Binder design against UPF0102 protein ALMA_0671

A tyrosine on a helix of the Alloscardovia UPF0102 protein ALMA_0671 sits at the center of the target site, with neighboring strands along one edge. The binder is a 92-residue minibinder. No design here has been made or assayed; all structures and binding effects are predictions.

Target: MTTTSTLLPPDSGDDSTRGRAPLRPSSTLGRFGENYACEYLTALGWSVLDRNWYCRFGEIDIVALCPETGEMKVPVLVFIEVKTRTSRAYGDPLDAITPTKCVHLRKAAVSWMAQHHAQTPRLVRFDAIGIIVTRGTVTELTHVRRIGS

Starting binder: SIEEEFEKLIRLVFRIFMLAKQLEKKTGNKEIVKLAQRLLNVVRQWFKQHKNPKGRKEVLEIVKKVIEEAKKVKGAEEIIKLLKEAKKVVEQ

Folding the sequences together gives this model.
Amino acid sequence: MTTTSTLLPPDSGDDSTRGRAPLRPSSTLGRFGENYACEYLTALGWSVLDRNWYCRFGEIDIVALCPETGEMKVPVLVFIEVKTRTSRAYGDPLDAITPTKCVHLRKAAVSWMAQHHAQTPRLVRFDAIGIIVTRGTVTELTHVRRIGS
Amino acid sequence: SIEEEFEKLIRLVFRIFMLAKQLEKKTGNKEIVKLAQRLLNVVRQWFKQHKNPKGRKEVLEIVKKVIEEAKKVKGAEEIIKLLKEAKKVVEQ
Repeated sequence: MTTTSTLLPPDSGDDSTRGRAPLRPSSTLGRFGENYACEYLTALGWSVLDRNWYCRFGEIDIVALCPETGEMKVPVLVFIEVKTRTSRAYGDPLDAITPTKCVHLRKAAVSWMAQHHAQTPRLVRFDAIGIIVTRGTVTELTHVRRIGS
Repeated sequence: SIEEEFEKLIRLVFRIFMLAKQLEKKTGNKEIVKLAQRLLNVVRQWFKQHKNPKGRKEVLEIVKKVIEEAKKVKGAEEIIKLLKEAKKVVEQ
């Protein structure tokens, strides 16, 4: 923890700015899947606002803004969990998203929103993206809207 | 629903785009990537405009162009397969 923050007050009480740290590595497979998921969301016309954001309640893989649509008259702020695997032999990637994970994601989302006033979304949603990578290529992508009801 | 139709089509076009980027790294061909990016944009606009006939025609024109360019390039077989699938989806 030590290194670079020589100019910052060490004792500022919080780490509300620690929600995103460049030194929090993810696995190579997980990073590949998250990059692919971000490209997918961009293809949908969404804006990716943040990635790999951490706080005391846990982590958020992707924060994105879904623009208004014909049925949704306002933009939707979407918090997204990404799960990536190399096969379905160990089940659907999204089976790993438990009710406990959903609770933690909701708490982390509240923290993220408290720190990002410039966003003025009217609706909030939690989504999951499951990705299967076979021999270096994505062969399946599943996007489930509104997880954890 | 319209949202389900959009997701089905945009996922196909997105796969085409990502495969085109991989093909560009192998071959240097930038035209397929450029056309696939344009296809993504036009599909999004078509659905924003409630699947109007002008947008449908533009989508089909771009699909045809990407197929023609992909046929000129070795290794583009999956791209062509997905483009034909996308064409069927648009025509339904």

Binder helix 1 runs past target Y36, E39, Y40, A43 and L44, while helix 2 meets target A43. Each variant is made from the best design so far, the baseline, and compared with it. Mutations always refer to the binder.

Applied to the baseline, I10R is predicted to strongly disfavor binding. The isoleucine, in helix 1, packs against target L44, whereas the arginine variant has no reliable pose. A charged group probably suits this nonpolar spot poorly.

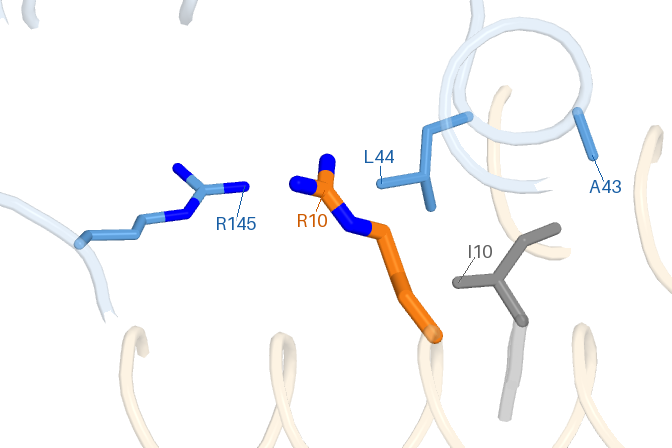
I10R beside target A43, L44 and R145, with the old side chain gray, the new one orange and target residues blue. The close-ups each come from a single predicted structure, whose polar contacts are dashed; the text follows the consensus of the predictions, so the two can differ.

Predicted engagement of the target wanes with M18R, in helix 1. Methionine rests on target Y36 and E39; arginine keeps the Y36 contact and forms a salt bridge with E39. Binder K21 loses its own bridge to E39, so the charge pair may simply be traded. Other packing shifts both ways, leaving the cause unclear.

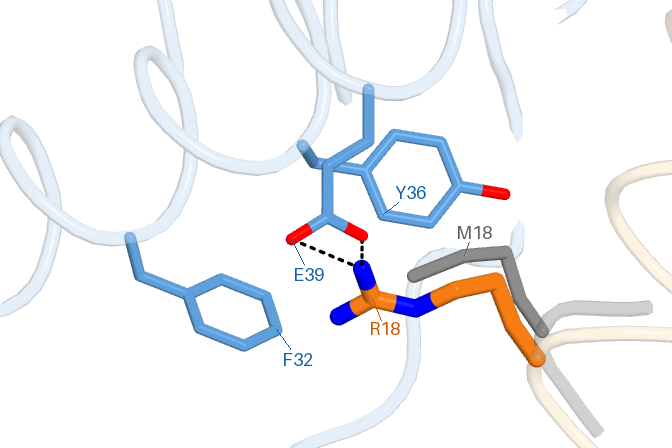
M18R with target F32, Y36 and E39.

Due to F14I, the modelled interaction is severely undermined. This helix 1 phenylalanine spans target Y36, E39, Y40 and A43, and no dependable pose emerges without it. A smaller, branched side chain likely cannot cover the same surface.

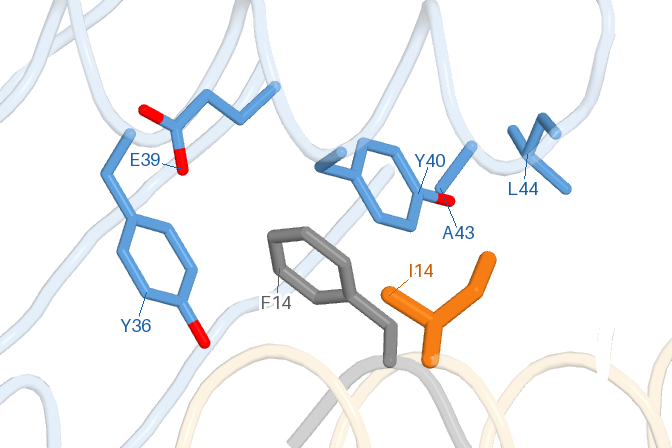
F14I with target Y36, E39, Y40, A43 and L44.

F6V/F17R, both in helix 1, is predicted to disfavor binding heavily. Binder F6 only grazes target L44, and binder F17 only grazes target E39. These light contacts do not explain why the variant cannot be placed with confidence.

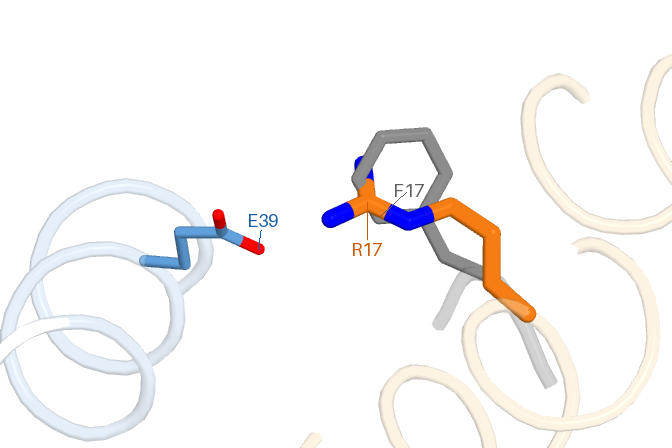
F17R with target E39.

Computed engagement by the F17L/R44L variant falls sharply, leaving no convincing pose. Besides changing F17, it removes the helix 2 arginine that hydrogen-bonds to the backbone of target A43. Leucine's side chain cannot make that bond, though either mutation could be responsible.

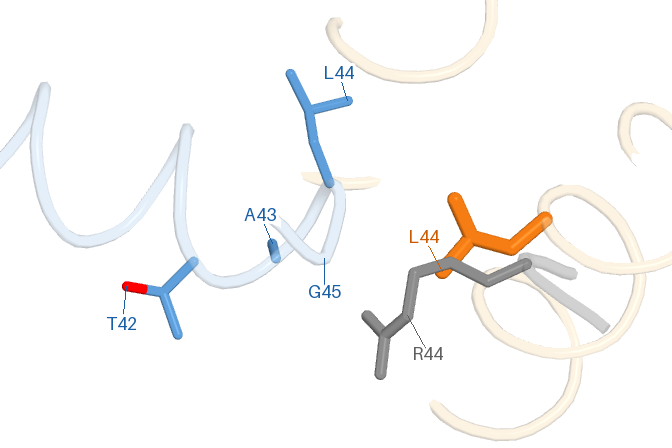
R44L with target T42, A43, L44 and G45.

With I10M, the predicted interaction is reinforced. Isoleucine packs on target L44, while methionine covers both A43 and L44, plausibly because it is longer and more flexible yet still nonpolar. Binder R11 also gains packing on target L141, and binder R15 gains hydrogen bonds to the backbone of target V138 and T139. This becomes the baseline.

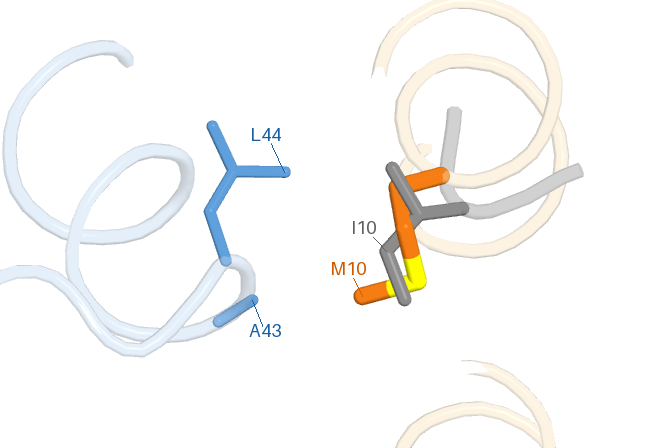
I10M with target A43 and L44.

R11M/R15P/Q22M, all in helix 1, greatly disfavors binding in the model. M11 retains packing on target Y40 and L141 but lacks the arginine's hydrogen bond to the L141 backbone. P15 gives up the bonds to target V138 and T139, and M22 loses a faint contact with target G136 and T137. Proline may also distort the helix, although no mutation is isolated.

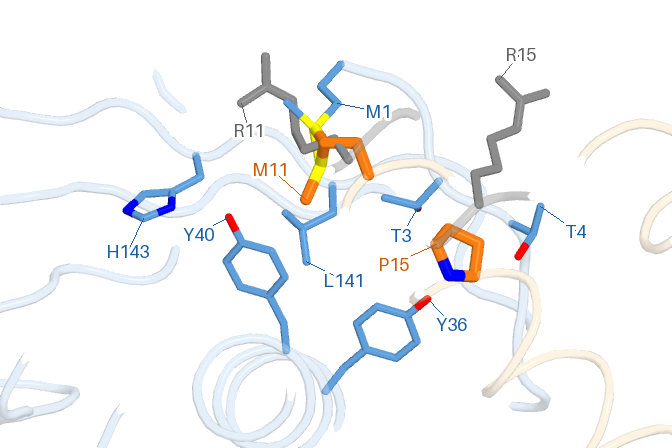
R11M and R15P with target M1, T3, T4, Y36, Y40, L141 and H143.

Engagement by the I2A/K21L variant is predicted to weaken. Position 2, at the start of helix 1, just brushes target E71 either way. Farther along, L21 cannot keep the lysine's salt bridge to target E39, and binder M18 loses its E39 contact too. The loosening around this glutamate may account for the decline.

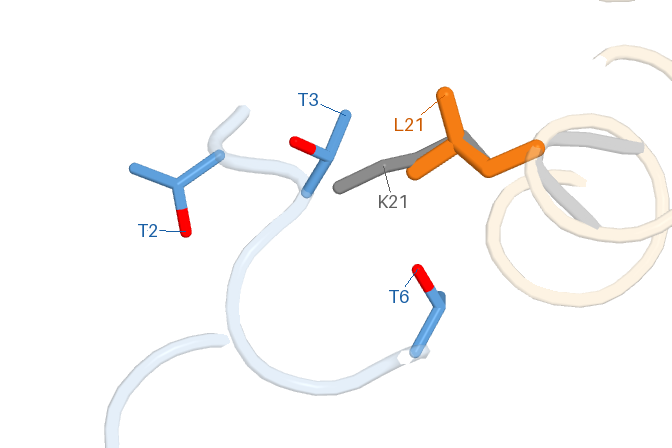
K21L with target T2, T3 and T6, the old binder superimposed on the new pose.

Due to R11I/Q22K/L40I, the computed interaction is strengthened. I11 keeps the packing on target Y40 and L141 without the arginine's backbone hydrogen bond, so that bond appears dispensable. K22 turns a glancing contact into hydrogen bonds with target T137 and the G136 backbone. In helix 2, I40 packs on target A43, which the leucine hardly reaches in the baseline. Binder F14 gains target L141, while binder R15 loses its bond to target V138. The credit cannot be divided, and all three mutations are carried forward.

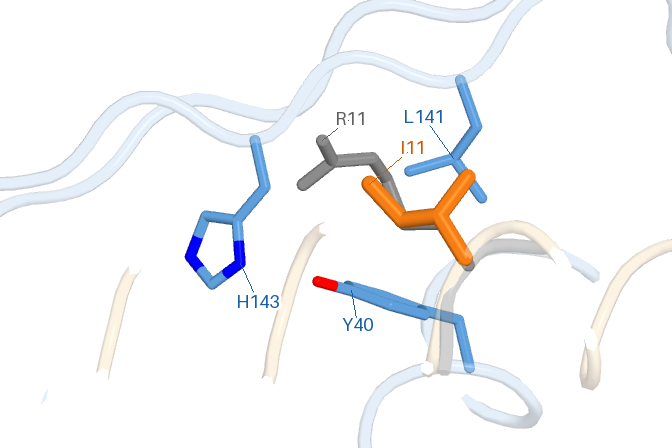
R11I with target Y40, L141 and H143.

Applied to this baseline, E3W/I40F/R44V is expected to strongly disfavor binding. It removes salt bridges from binder E3, in helix 1, to target R125 and R145, and both mutated helix 2 residues leave target A43. The binder adopts a different pose: W3 lies on target R106, K107 and V110, F40 on target M113 and P121, and V44 on target M113 and A114. Swapping polar anchors for hydrophobic groups may leave less to specify the original site.

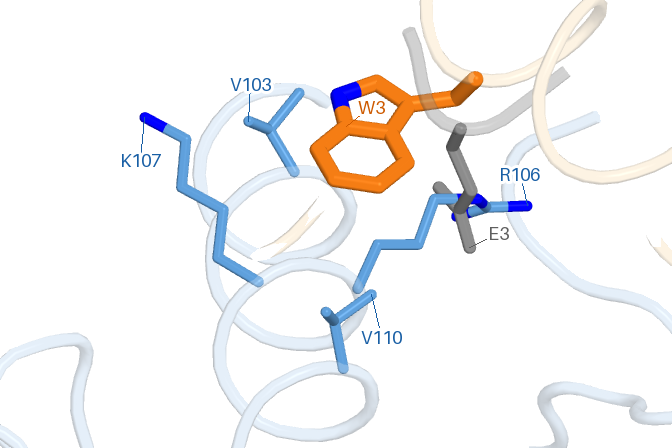
E3W with target V103, R106, K107 and V110, the old binder superimposed on the new pose.

Predicted engagement intensifies with F6H/M18K, both in helix 1. H6 packs on target L44 as the phenylalanine does in the baseline. K18 keeps methionine's contact with target Y36 and takes over the salt bridge to target E39 from binder K21. Binder S1 gains a hydrogen bond to target R145, and binder E7 and R44 gain packing on target L44, while binder F14 loses target A43 and L141. M18R makes the same contacts yet fares worse on the starting binder, so the bridge alone does not explain the gain. Both mutations join the baseline.

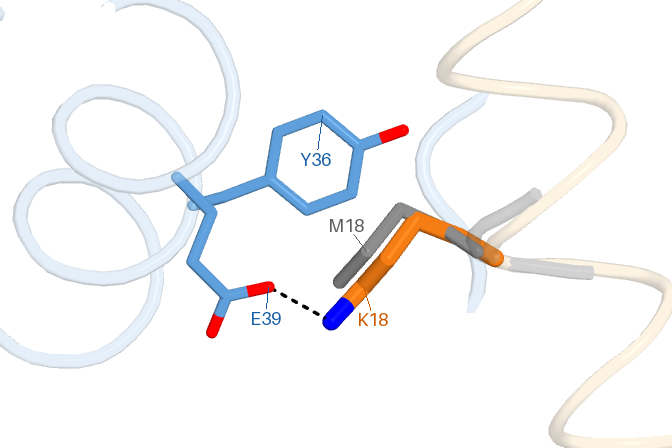
M18K with target Y36 and E39.

With F14I/K18M/L19Y, the modelled interaction is badly undermined, and no trustworthy pose remains. These helix 1 changes remove the ring lying on target Y36, E39 and Y40, remove the salt bridge to E39, and enlarge a residue that skims target T137. F14I is the likeliest cause, given its effect alone.

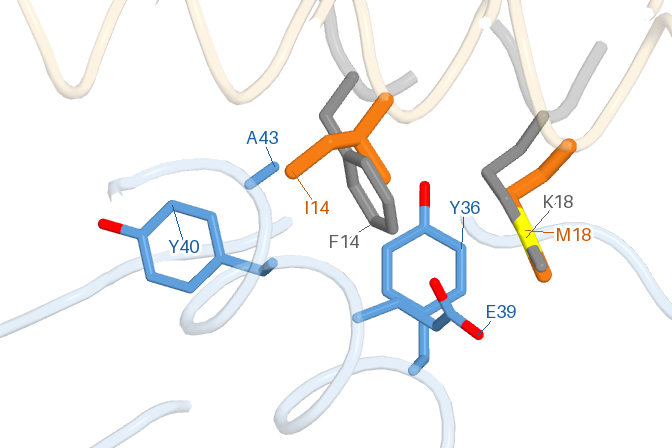
F14I and K18M with target Y36, E39, Y40 and A43.

E3D/E4D/K18L is predicted to disfavor binding by a wide margin, and its pose is uncertain. In the baseline, binder E3 pairs with target R125 and R145, and binder E4 with R145. Aspartates keep the charge but may fall short, and they support helices less well. Leucine also cannot replace the K18 bridge to target E39, so the causes are entangled.

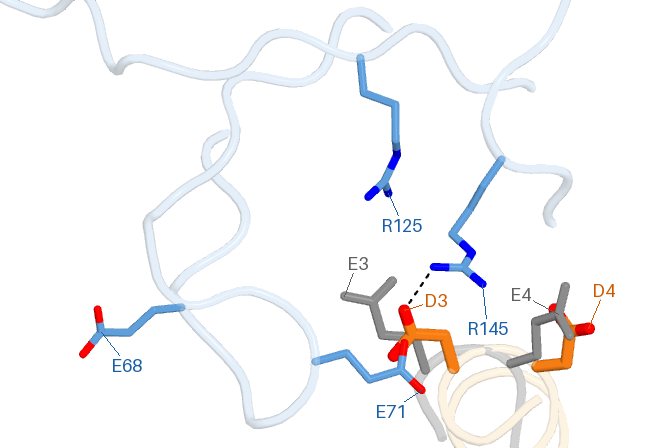
E3D and E4D with target E68, E71, R125 and R145.

Computed engagement by the F14V/R44L variant drops steeply, without a credible pose. Valine offers much less surface than phenylalanine to target Y36, E39 and Y40. Leucine forfeits the arginine's hydrogen bond to target A43. Both losses plausibly contribute.

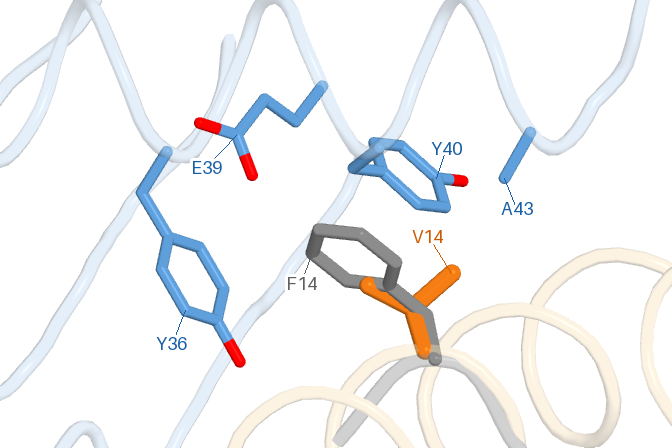
F14V with target Y36, E39, Y40 and A43, the variant superimposed on the earlier design's pose.

Due to E3R, the predicted interaction is weakened. Salt bridges to target R125 and R145 give way to a positive charge near R145, suggesting repulsion. Binder S1 and E4 lose their polar links to R145, and binder H6 leaves target L44, although binder F14 regains target A43.

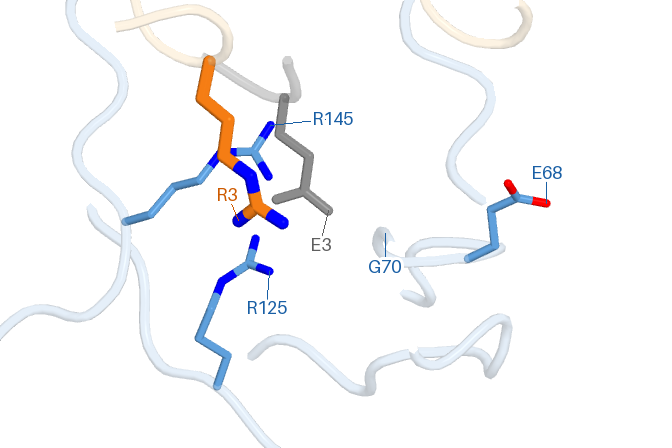
E3R with target E68, G70, R125 and R145.

The best design is the starting binder with F6H/I10M/R11I/M18K/Q22K/L40I. It is predicted to bind far better than the start, with a confidently modelled interface.

Final binder: SIEEEHEKLMILVFRIFKLAKKLEKKTGNKEIVKLAQRLINVVRQWFKQHKNPKGRKEVLEIVKKVIEEAKKVKGAEEIIKLLKEAKKVVEQ

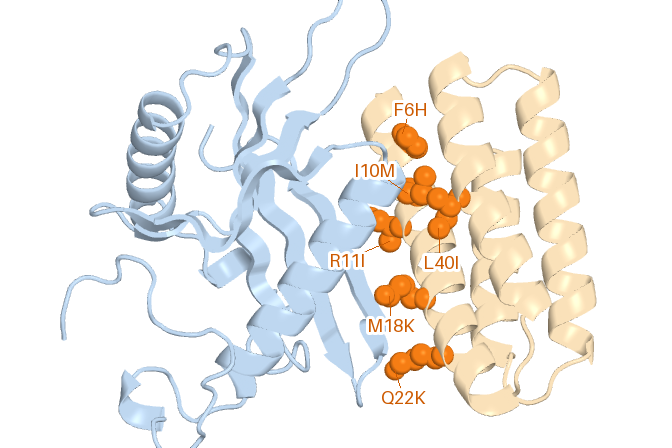
The final complex, with the target pale blue, the binder pale orange and side chains that differ from the start as orange spheres.

The predictions favor a nonpolar center on helix 1: phenylalanine at binder position 14 across target Y36, E39 and Y40, and methionine at 10 over target A43 and L44. They also favor glutamate at binder position 3, facing target R125 and R145. Less direct support, from combined mutations, goes to binder I11 on target Y40 and L141, H6 on target L44, K18 at target E39, K22 at target G136 and T137, and I40 on target A43. Binder E4, R15 and R44 are worth retaining for their polar contacts, though none is varied alone. The changes to avoid are a smaller aliphatic residue at 14, arginine at 3, 10 or 18, and probably proline within helix 1.